# Mutating a nanobody against a Haloechinothrix amidase

The target is an amidase from Haloechinothrix, possibly a single domain of it: MSTLSELTCLVLGRPGPHASEEQLAGYFEKVATVHNRLAKEARTVTERETELALAGRIRDRAARLSASAMPVVASH

The starting nanobody, numbered sequentially like the target rather than by an antibody scheme: QVQLQESGGGVVGPGGSLRLACAFSGRTSDYIILAWFRQTPGEERDFVAAIKARSGRTSYGDFVEGRFTITRDNAKNTVNLQMNFLKPEDTADYYCAAIKRVSGTELYMYWGQGTQVTVSS

Predicted structure:
């Protein structure tokens, strides 16, 4: 299975509007991981940099959702 | 608003060819992935092919076995599926899909209405 087909199918399976923050965090972690793999497969520097930037932003989103799901650890 | 419209479906005999087209709104650069899926009654949608909109890299479902080719036409804002050596098991509704980034972290999938392909003996 190619990385491109994996991303396509991940987005098809995106959790719905009633999904928990933990489910969404898991989804975004998987999407970020696939973008990292796309960066490794990139044929140009511009493509690689684009994929890495996306992966970073998406992983940050997942981290914030995970922290929100466990407020005792993350709250101030 | 993303609009997708498939065309080119029809009835052919085994071994025949069809070329599906999907017209999408906006420009190719607005999208991350353009794809084709297919569905038979009572089953989930099955991955057929995808093309990464900017790079042109492609991927195919295992059942394709080199028989189908996905392409994009940036001047016409279409994504096409050339289907050769068609078999009765390729009979399905074929759906165009597009993945667009809607925010810095969100990808959203949009669908066309489908076009029927029937391969009859």

All structures and binding outcomes here are computational estimates, and none has been measured.

## 1. A35L/A50Q/G104N

In the binder, Ala35 of CDR1 grazes target Thr8, Ala50 of CDR2 rests on target Leu4, and Gly104 of CDR3 makes a backbone hydrogen bond with target Arg57. Swap in A35L/A50Q/G104N and predicted binding stays about the same, so the starting design remains the running best.

Leu35 packs on target Thr8, Gln50 adds hydrogen bonds to target Ser5 and Thr8, and Asn104 leans on target Arg57. However, the binder's framework residues Phe37 and Phe47 lose Thr8, so the new contacts may simply replace old ones.

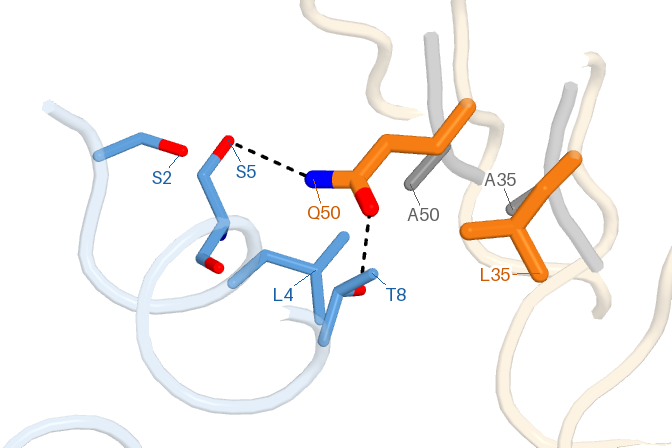
A50Q and A35L near target Leu4, Ser5 and Thr8, with old side chains gray, new ones orange and target residues blue. The close-ups each come from a single predicted structure, whose polar contacts are dashed; some don't hold up in repeat predictions, and the text doesn't count them.

## 2. A35Y/R57Q/T105W

Besides Ala35, this mutant changes CDR2's Arg57, which lies against the like-charged target Arg43, and CDR3's Thr105, which packs on target Arg57, Ile58 and Arg61 and hydrogen-bonds to the last. Against the target, it is predicted to perform far worse than the running best.

Tyr35 hydrogen-bonds to target Thr8, but Gln57 and Trp105 only skim the surface, and binder Phe37 loses its packing. The large rings may keep the surfaces from settling together.

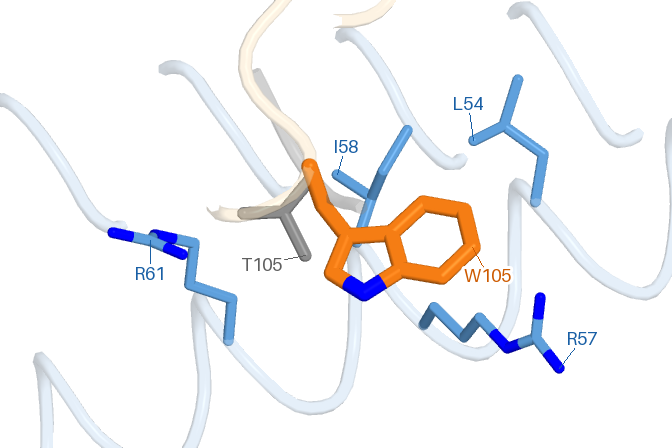
T105W beside target Leu54, Arg57, Ile58 and Arg61.

## 3. I33Y/R57E/Y108V

Ile33 of CDR1 packs on target Leu4 and Leu7, binder Arg57 faces target Arg43, and Tyr108 of CDR3 brushes target Val11. The computed result is a large regression from the running best.

No reliable bound structure emerges. Glutamate opposite an arginine looks attractive, but any benefit could be masked by the other mutations, such as a bulky tyrosine against the two leucines.

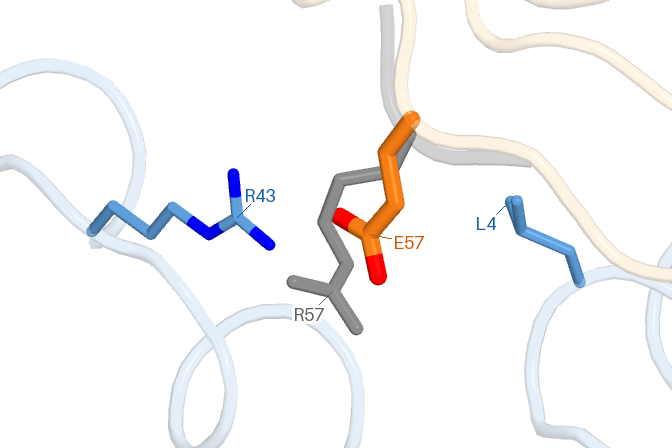
R57E with target Leu4 and Arg43.

## 4. T58D/G104Y/T105Q

Thr58 of CDR2 hardly reaches target Leu4, while binder Gly104 and Thr105 sit along the target helix bearing Arg57 and Arg61. With these mutations, the complex is predicted to form less readily.

Asp58 stays peripheral. Tyr104 packs on target Leu54 and Arg57 and hydrogen-bonds to the backbone of target Ala53, but the original hydrogen bonds from positions 104 and 105 disappear. Their loss may outweigh the added packing.

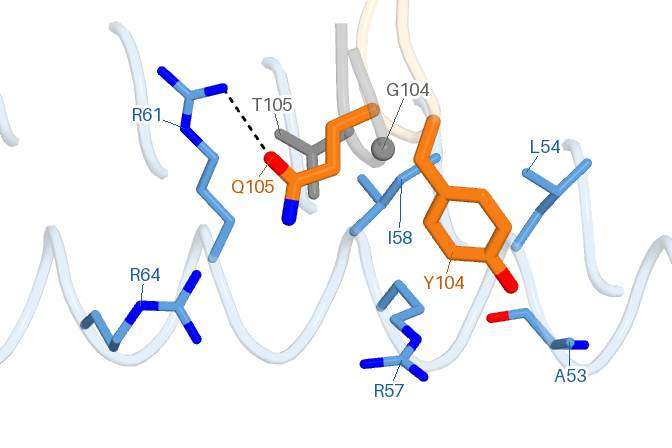
T105Q and G104Y near target Ala53, Leu54, Arg57, Ile58 and Arg61.

## 5. S59D/E106K/L107R

Ser59 of CDR2 hydrogen-bonds to target Ser2 and touches Leu4. In CDR3, Glu106 forms salt bridges with target Arg14 and Arg61 and packs on Phe28, while Leu107 rests on target Val11. With S59D/E106K/L107R, the binder is expected to grip far worse.

Asp59 keeps its partners and Arg107 reaches target His35, but Lys106 finds no stable contact. Putting a positive charge where two target arginines held a negative one is a likely cause.

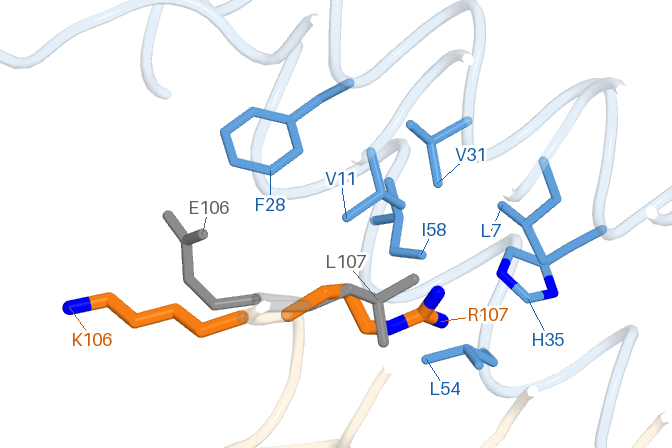
L107R and E106K among target Val11, Phe28 and His35.

## 6. L34M

Leu34 of CDR1 has no persistent contact with the target. The L34M mutant is predicted to bind much like the running best, and it is not kept.

Met34 makes no lasting contact either, consistent with a side chain outside the interface. A salt bridge appears between binder Arg57 and target Glu41 without apparent benefit.

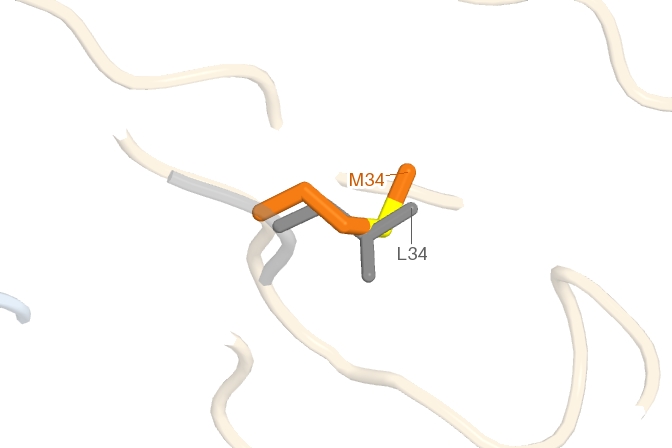
L34M, with no target residue near enough to draw.

## 7. S59P/E106D/L107F

Binder Ser59, Glu106 and Leu107, which contact target Ser2, the Arg14/Arg61 pair and Val11 respectively, change again. Swap in these mutations and the modelled binder ends up far weaker.

Asp106 retains both salt bridges, and Phe107 touches target Val11 and His35. Pro59 loses the hydrogen bond to target Ser2, and binder Ala50 comes off Leu4. Proline may distort CDR2 or phenylalanine may fit poorly, but this mutant cannot separate the two.

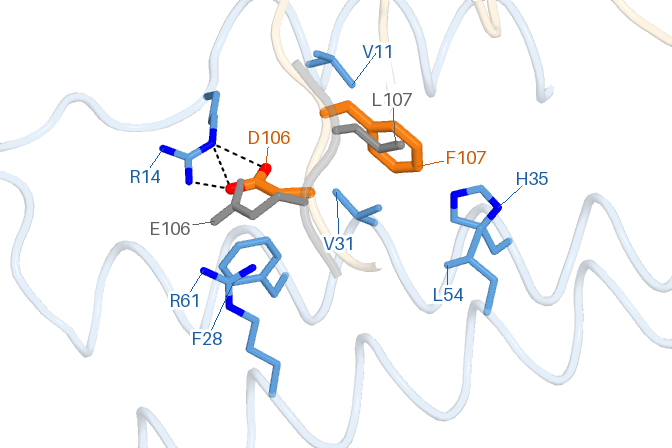
L107F and E106D near target Val11, Arg14, Phe28, His35 and Arg61.

## 8. T58I/S59Y/E106M

Binder Thr58 and Ser59 lie by the target's N-terminus, and Glu106 pairs with target Arg14 and Arg61. This mutant is predicted to perform far worse than the running best.

Its placement on the target is uncertain. Methionine cannot form salt bridges, and tyrosine may be too large for the serine's place.

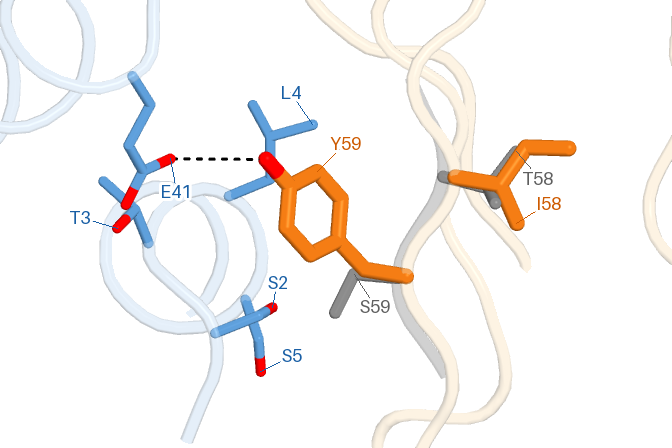
S59Y and T58I beside target Ser2, Leu4 and Ser5.

## 9. I33S

Binder Ile33, which packs on target Leu4 and Leu7, changes alone. The prediction is a large step down from the running best.

Ser33 only grazes target Leu4 and Thr8, and binder Glu106 loses its packing on target Phe28. A small polar side chain probably leaves the leucines poorly covered, marking Ile33 as a hydrophobic anchor.

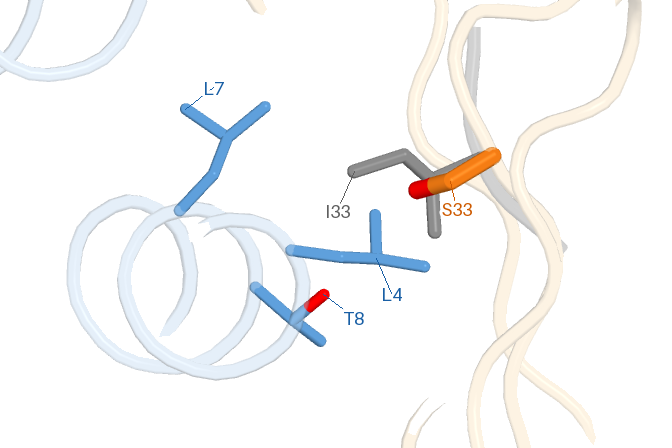
I33S with target Leu4, Leu7 and Thr8.

## 10. I33Y/T105I

Binder Ile33 covers the two target leucines, and Thr105 hydrogen-bonds to target Arg61. After I33Y/T105I, the complex is expected to form far less readily.

No dependable binding mode is found, as in the earlier mutant containing I33Y. Crowding at position 33 is plausible, although isoleucine at 105 also removes a hydrogen-bonding hydroxyl.

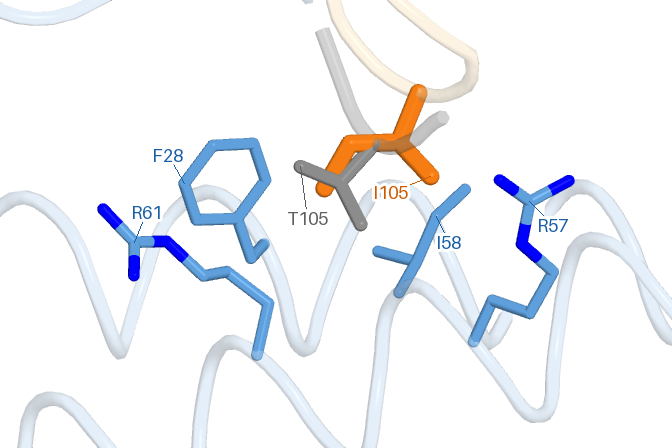
T105I near target Phe28, Arg57, Ile58 and Arg61.

## 11. R54S/G104D

Arg54 of CDR2 skims target Thr46 and Thr50, and binder Gly104 meets target Arg57 through a backbone hydrogen bond. With R54S/G104D, the binder is predicted to grip better, and it becomes the running best.

Asp104 packs against target Arg57 and forms a salt bridge with it, while binder Arg101 gains a hydrogen bond to target His35. Ser54 makes no steady contact. Charge pairing could explain why this mutant gains where those with Asn104 or Tyr104 do not, though removing binder Arg54 may contribute.

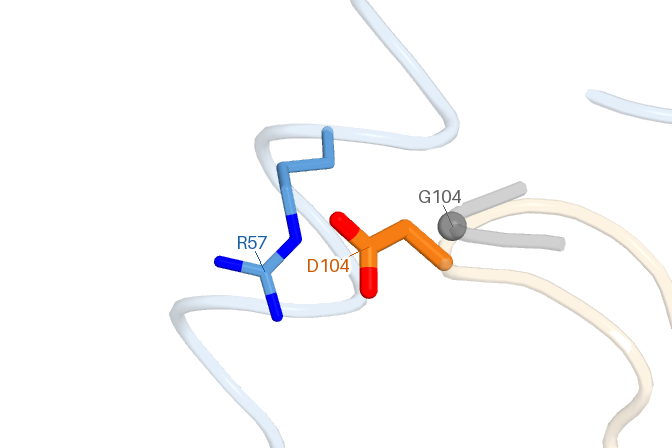
G104D beside target Arg57.

## 12. L107G

In the running best, binder Leu107 packs on target Leu7 and Val11. The L107G mutant is computed to be a far weaker binder.

Gly107 scarcely reaches Val11, and the binder's Arg101 hydrogen bond and Asp104 packing are lost. Removing the side chain probably leaves a hydrophobic gap and loosens CDR3, which small gains elsewhere do not offset.

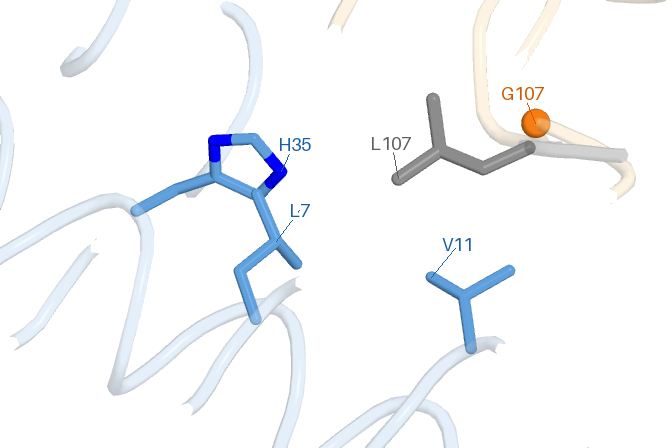
L107G with target Leu7, Val11 and His35.

## 13. I33Q/T105I/L107S

Binder Ile33 and Leu107 share target Leu7, while Thr105 contacts target Ile58 and Arg61. Swap in I33Q/T105I/L107S and predicted binding falls steeply.

The complex cannot be modelled with confidence. Both hydrophobic anchors have become polar, which is a likely cause given the single mutants at those positions.

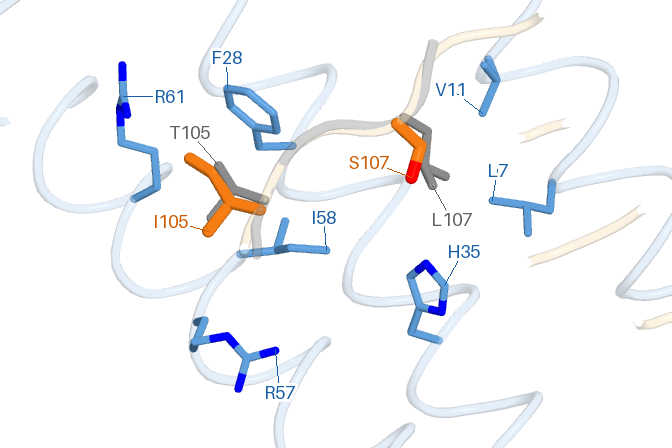
T105I and L107S near target Leu7, Val11, Ile58 and Arg61.

## 14. K52W/R101N/L107F

Lys52 of CDR2 packs on target Leu4 and forms a salt bridge with Glu51. In CDR3, Arg101 contacts target His35 and Leu54, and Leu107 covers target Leu7 and Val11. This mutant is expected to perform far worse than the running best.

It yields no trustworthy pose. Losing the lysine's charge and accommodating two new aromatic side chains could both be costly.

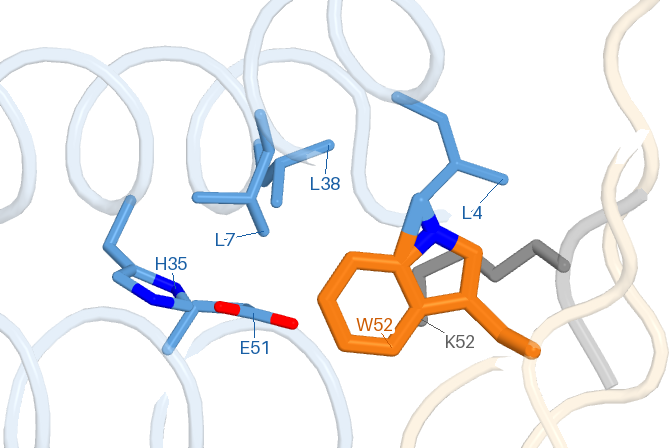
K52W among target Leu4, Leu7, His35, Leu38 and Glu51.

## 15. I33L/A50Y/E106Y

Binder Ile33 and Ala50 both touch target Leu4, and Glu106 bridges target Arg14 and Arg61. The computed outcome is a large regression.

Again the bound arrangement is unresolved. Tyr50 may crowd target Leu4, and Tyr106 lacks the negative charge, so this says little about the conservative I33L.

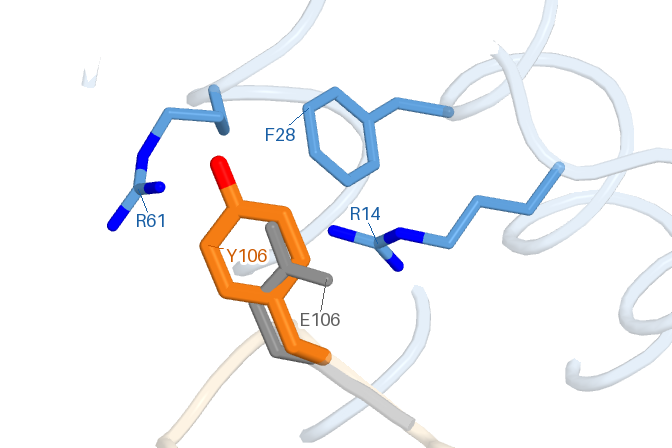
E106Y beside target Arg14, Phe28 and Arg61.

## 16. I32Y

Ile32 of CDR1 only brushes target Leu7. With I32Y, the complex is predicted to form more readily, and this mutant becomes the running best.

Tyr32 packs on target Leu7, His35 and Glu51 and hydrogen-bonds to the latter two. The ring appears to fill unused space while its hydroxyl finds polar partners. Unlike its neighbour Ile33, the old residue had little packing to lose.

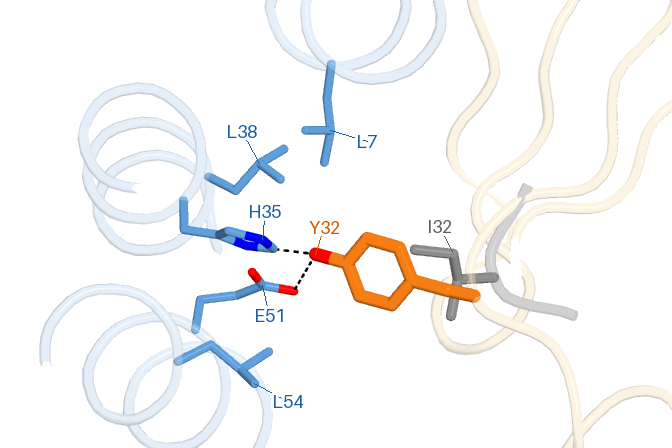
I32Y among target Leu7, His35, Leu38, Glu51 and Leu54.

## 17. A53I/R101K/E106D

Ala53 of CDR2 has no steady contact, binder Arg101 packs on target Leu54, and binder Glu106 engages target Arg14, Phe28 and Arg61. With these mutations, the modelled grip improves, and all three are carried forward.

Ile53 stays clear of the target, Lys101 touches it only lightly, and Asp106 keeps Arg14 and Phe28 but loses Arg61. The mutated residues' own contacts therefore do not explain the gain. CDR2 may settle better, since binder Ser54 now hydrogen-bonds to target Glu47 and Ser55 packs against it.

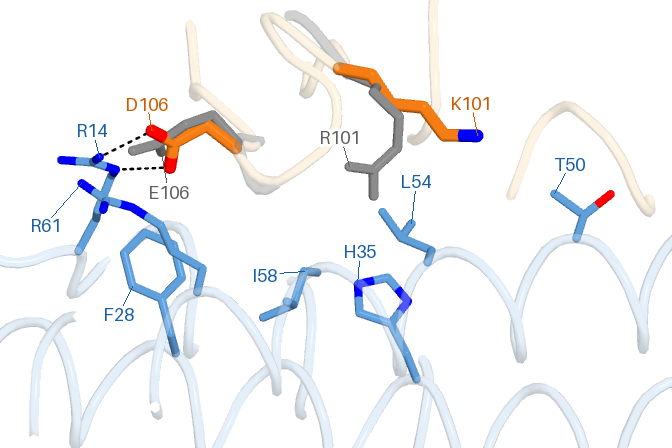
E106D and R101K near target Arg14, Phe28, Thr50, Leu54 and Arg61.

## 18. T28I/S54L

Thr28 of CDR1 makes no lasting contact, while binder Ser54 hydrogen-bonds to target Glu47. The T28I/S54L mutant is predicted to be a weaker binder than the running best.

Neither new side chain engages the target, and binder Ser55 also loses Glu47. Leucine cannot replace the serine's hydrogen bond, which probably accounts for the decline.

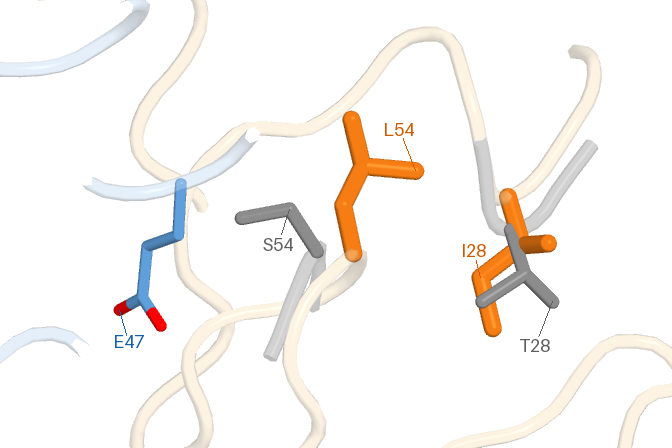
S54L and T28I, with target Glu47.

## What this target wants from a binder

The best design is mutant 17, which carries I32Y/A53I/R54S/R101K/G104D/E106D and is predicted, with a confidently modelled interface, to bind far better than the start: QVQLQESGGGVVGPGGSLRLACAFSGRTSDYYILAWFRQTPGEERDFVAAIKISSGRTSYGDFVEGRFTITRDNAKNTVNLQMNFLKPEDTADYYCAAIKKVSDTDLYMYWGQGTQVTVSS

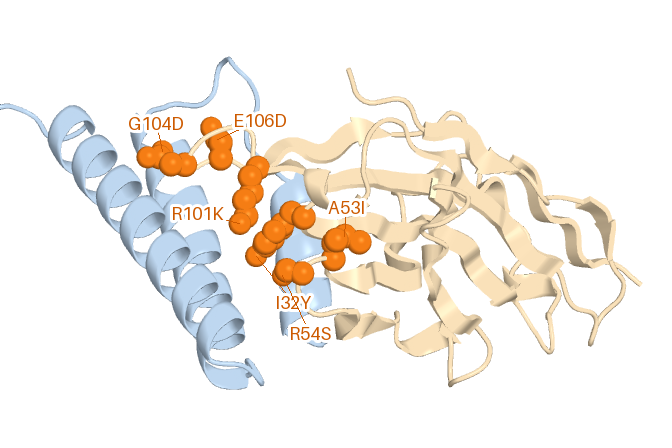
The final complex, with the target pale blue, the binder pale orange and side chains that differ from the start as orange spheres.

The predictions favor snug hydrophobic cover for the target helix running from Leu4 to Leu12. Binder Ile33 and Leu107 are the clearest anchors, supported by Phe37, Phe47, Ala50, Ile99, Met109 and Trp111. Tyrosine at binder position 32 extends this patch and hydrogen-bonds to target His35 and Glu51.

Around that core, they favor complementary charges and small polar side chains, though this evidence comes from combined mutations. Acidic residues at binder positions 104 and 106 face target Arg57 and Arg14, although Asp104 ends up with packing and a backbone hydrogen bond in place of its salt bridge. Binder Lys52 pairs with target Glu47 and Glu51, Ser54 and Ser59 hydrogen-bond to target Glu47 and Ser2, and Thr105 fits against target Arg57, Ile58 and Arg61.

The predictions argue against shrinking the anchors at binder positions 33 and 107 and, less directly, against losing the negative charge at 106 or replacing Ser54, Ser59 or Thr105. Every mutant with a new aromatic residue at 33, 50, 52, 105 or 107 also fares poorly. Extra bulk is favored where there seems to be room for it and a partner for its polar group, as at position 32.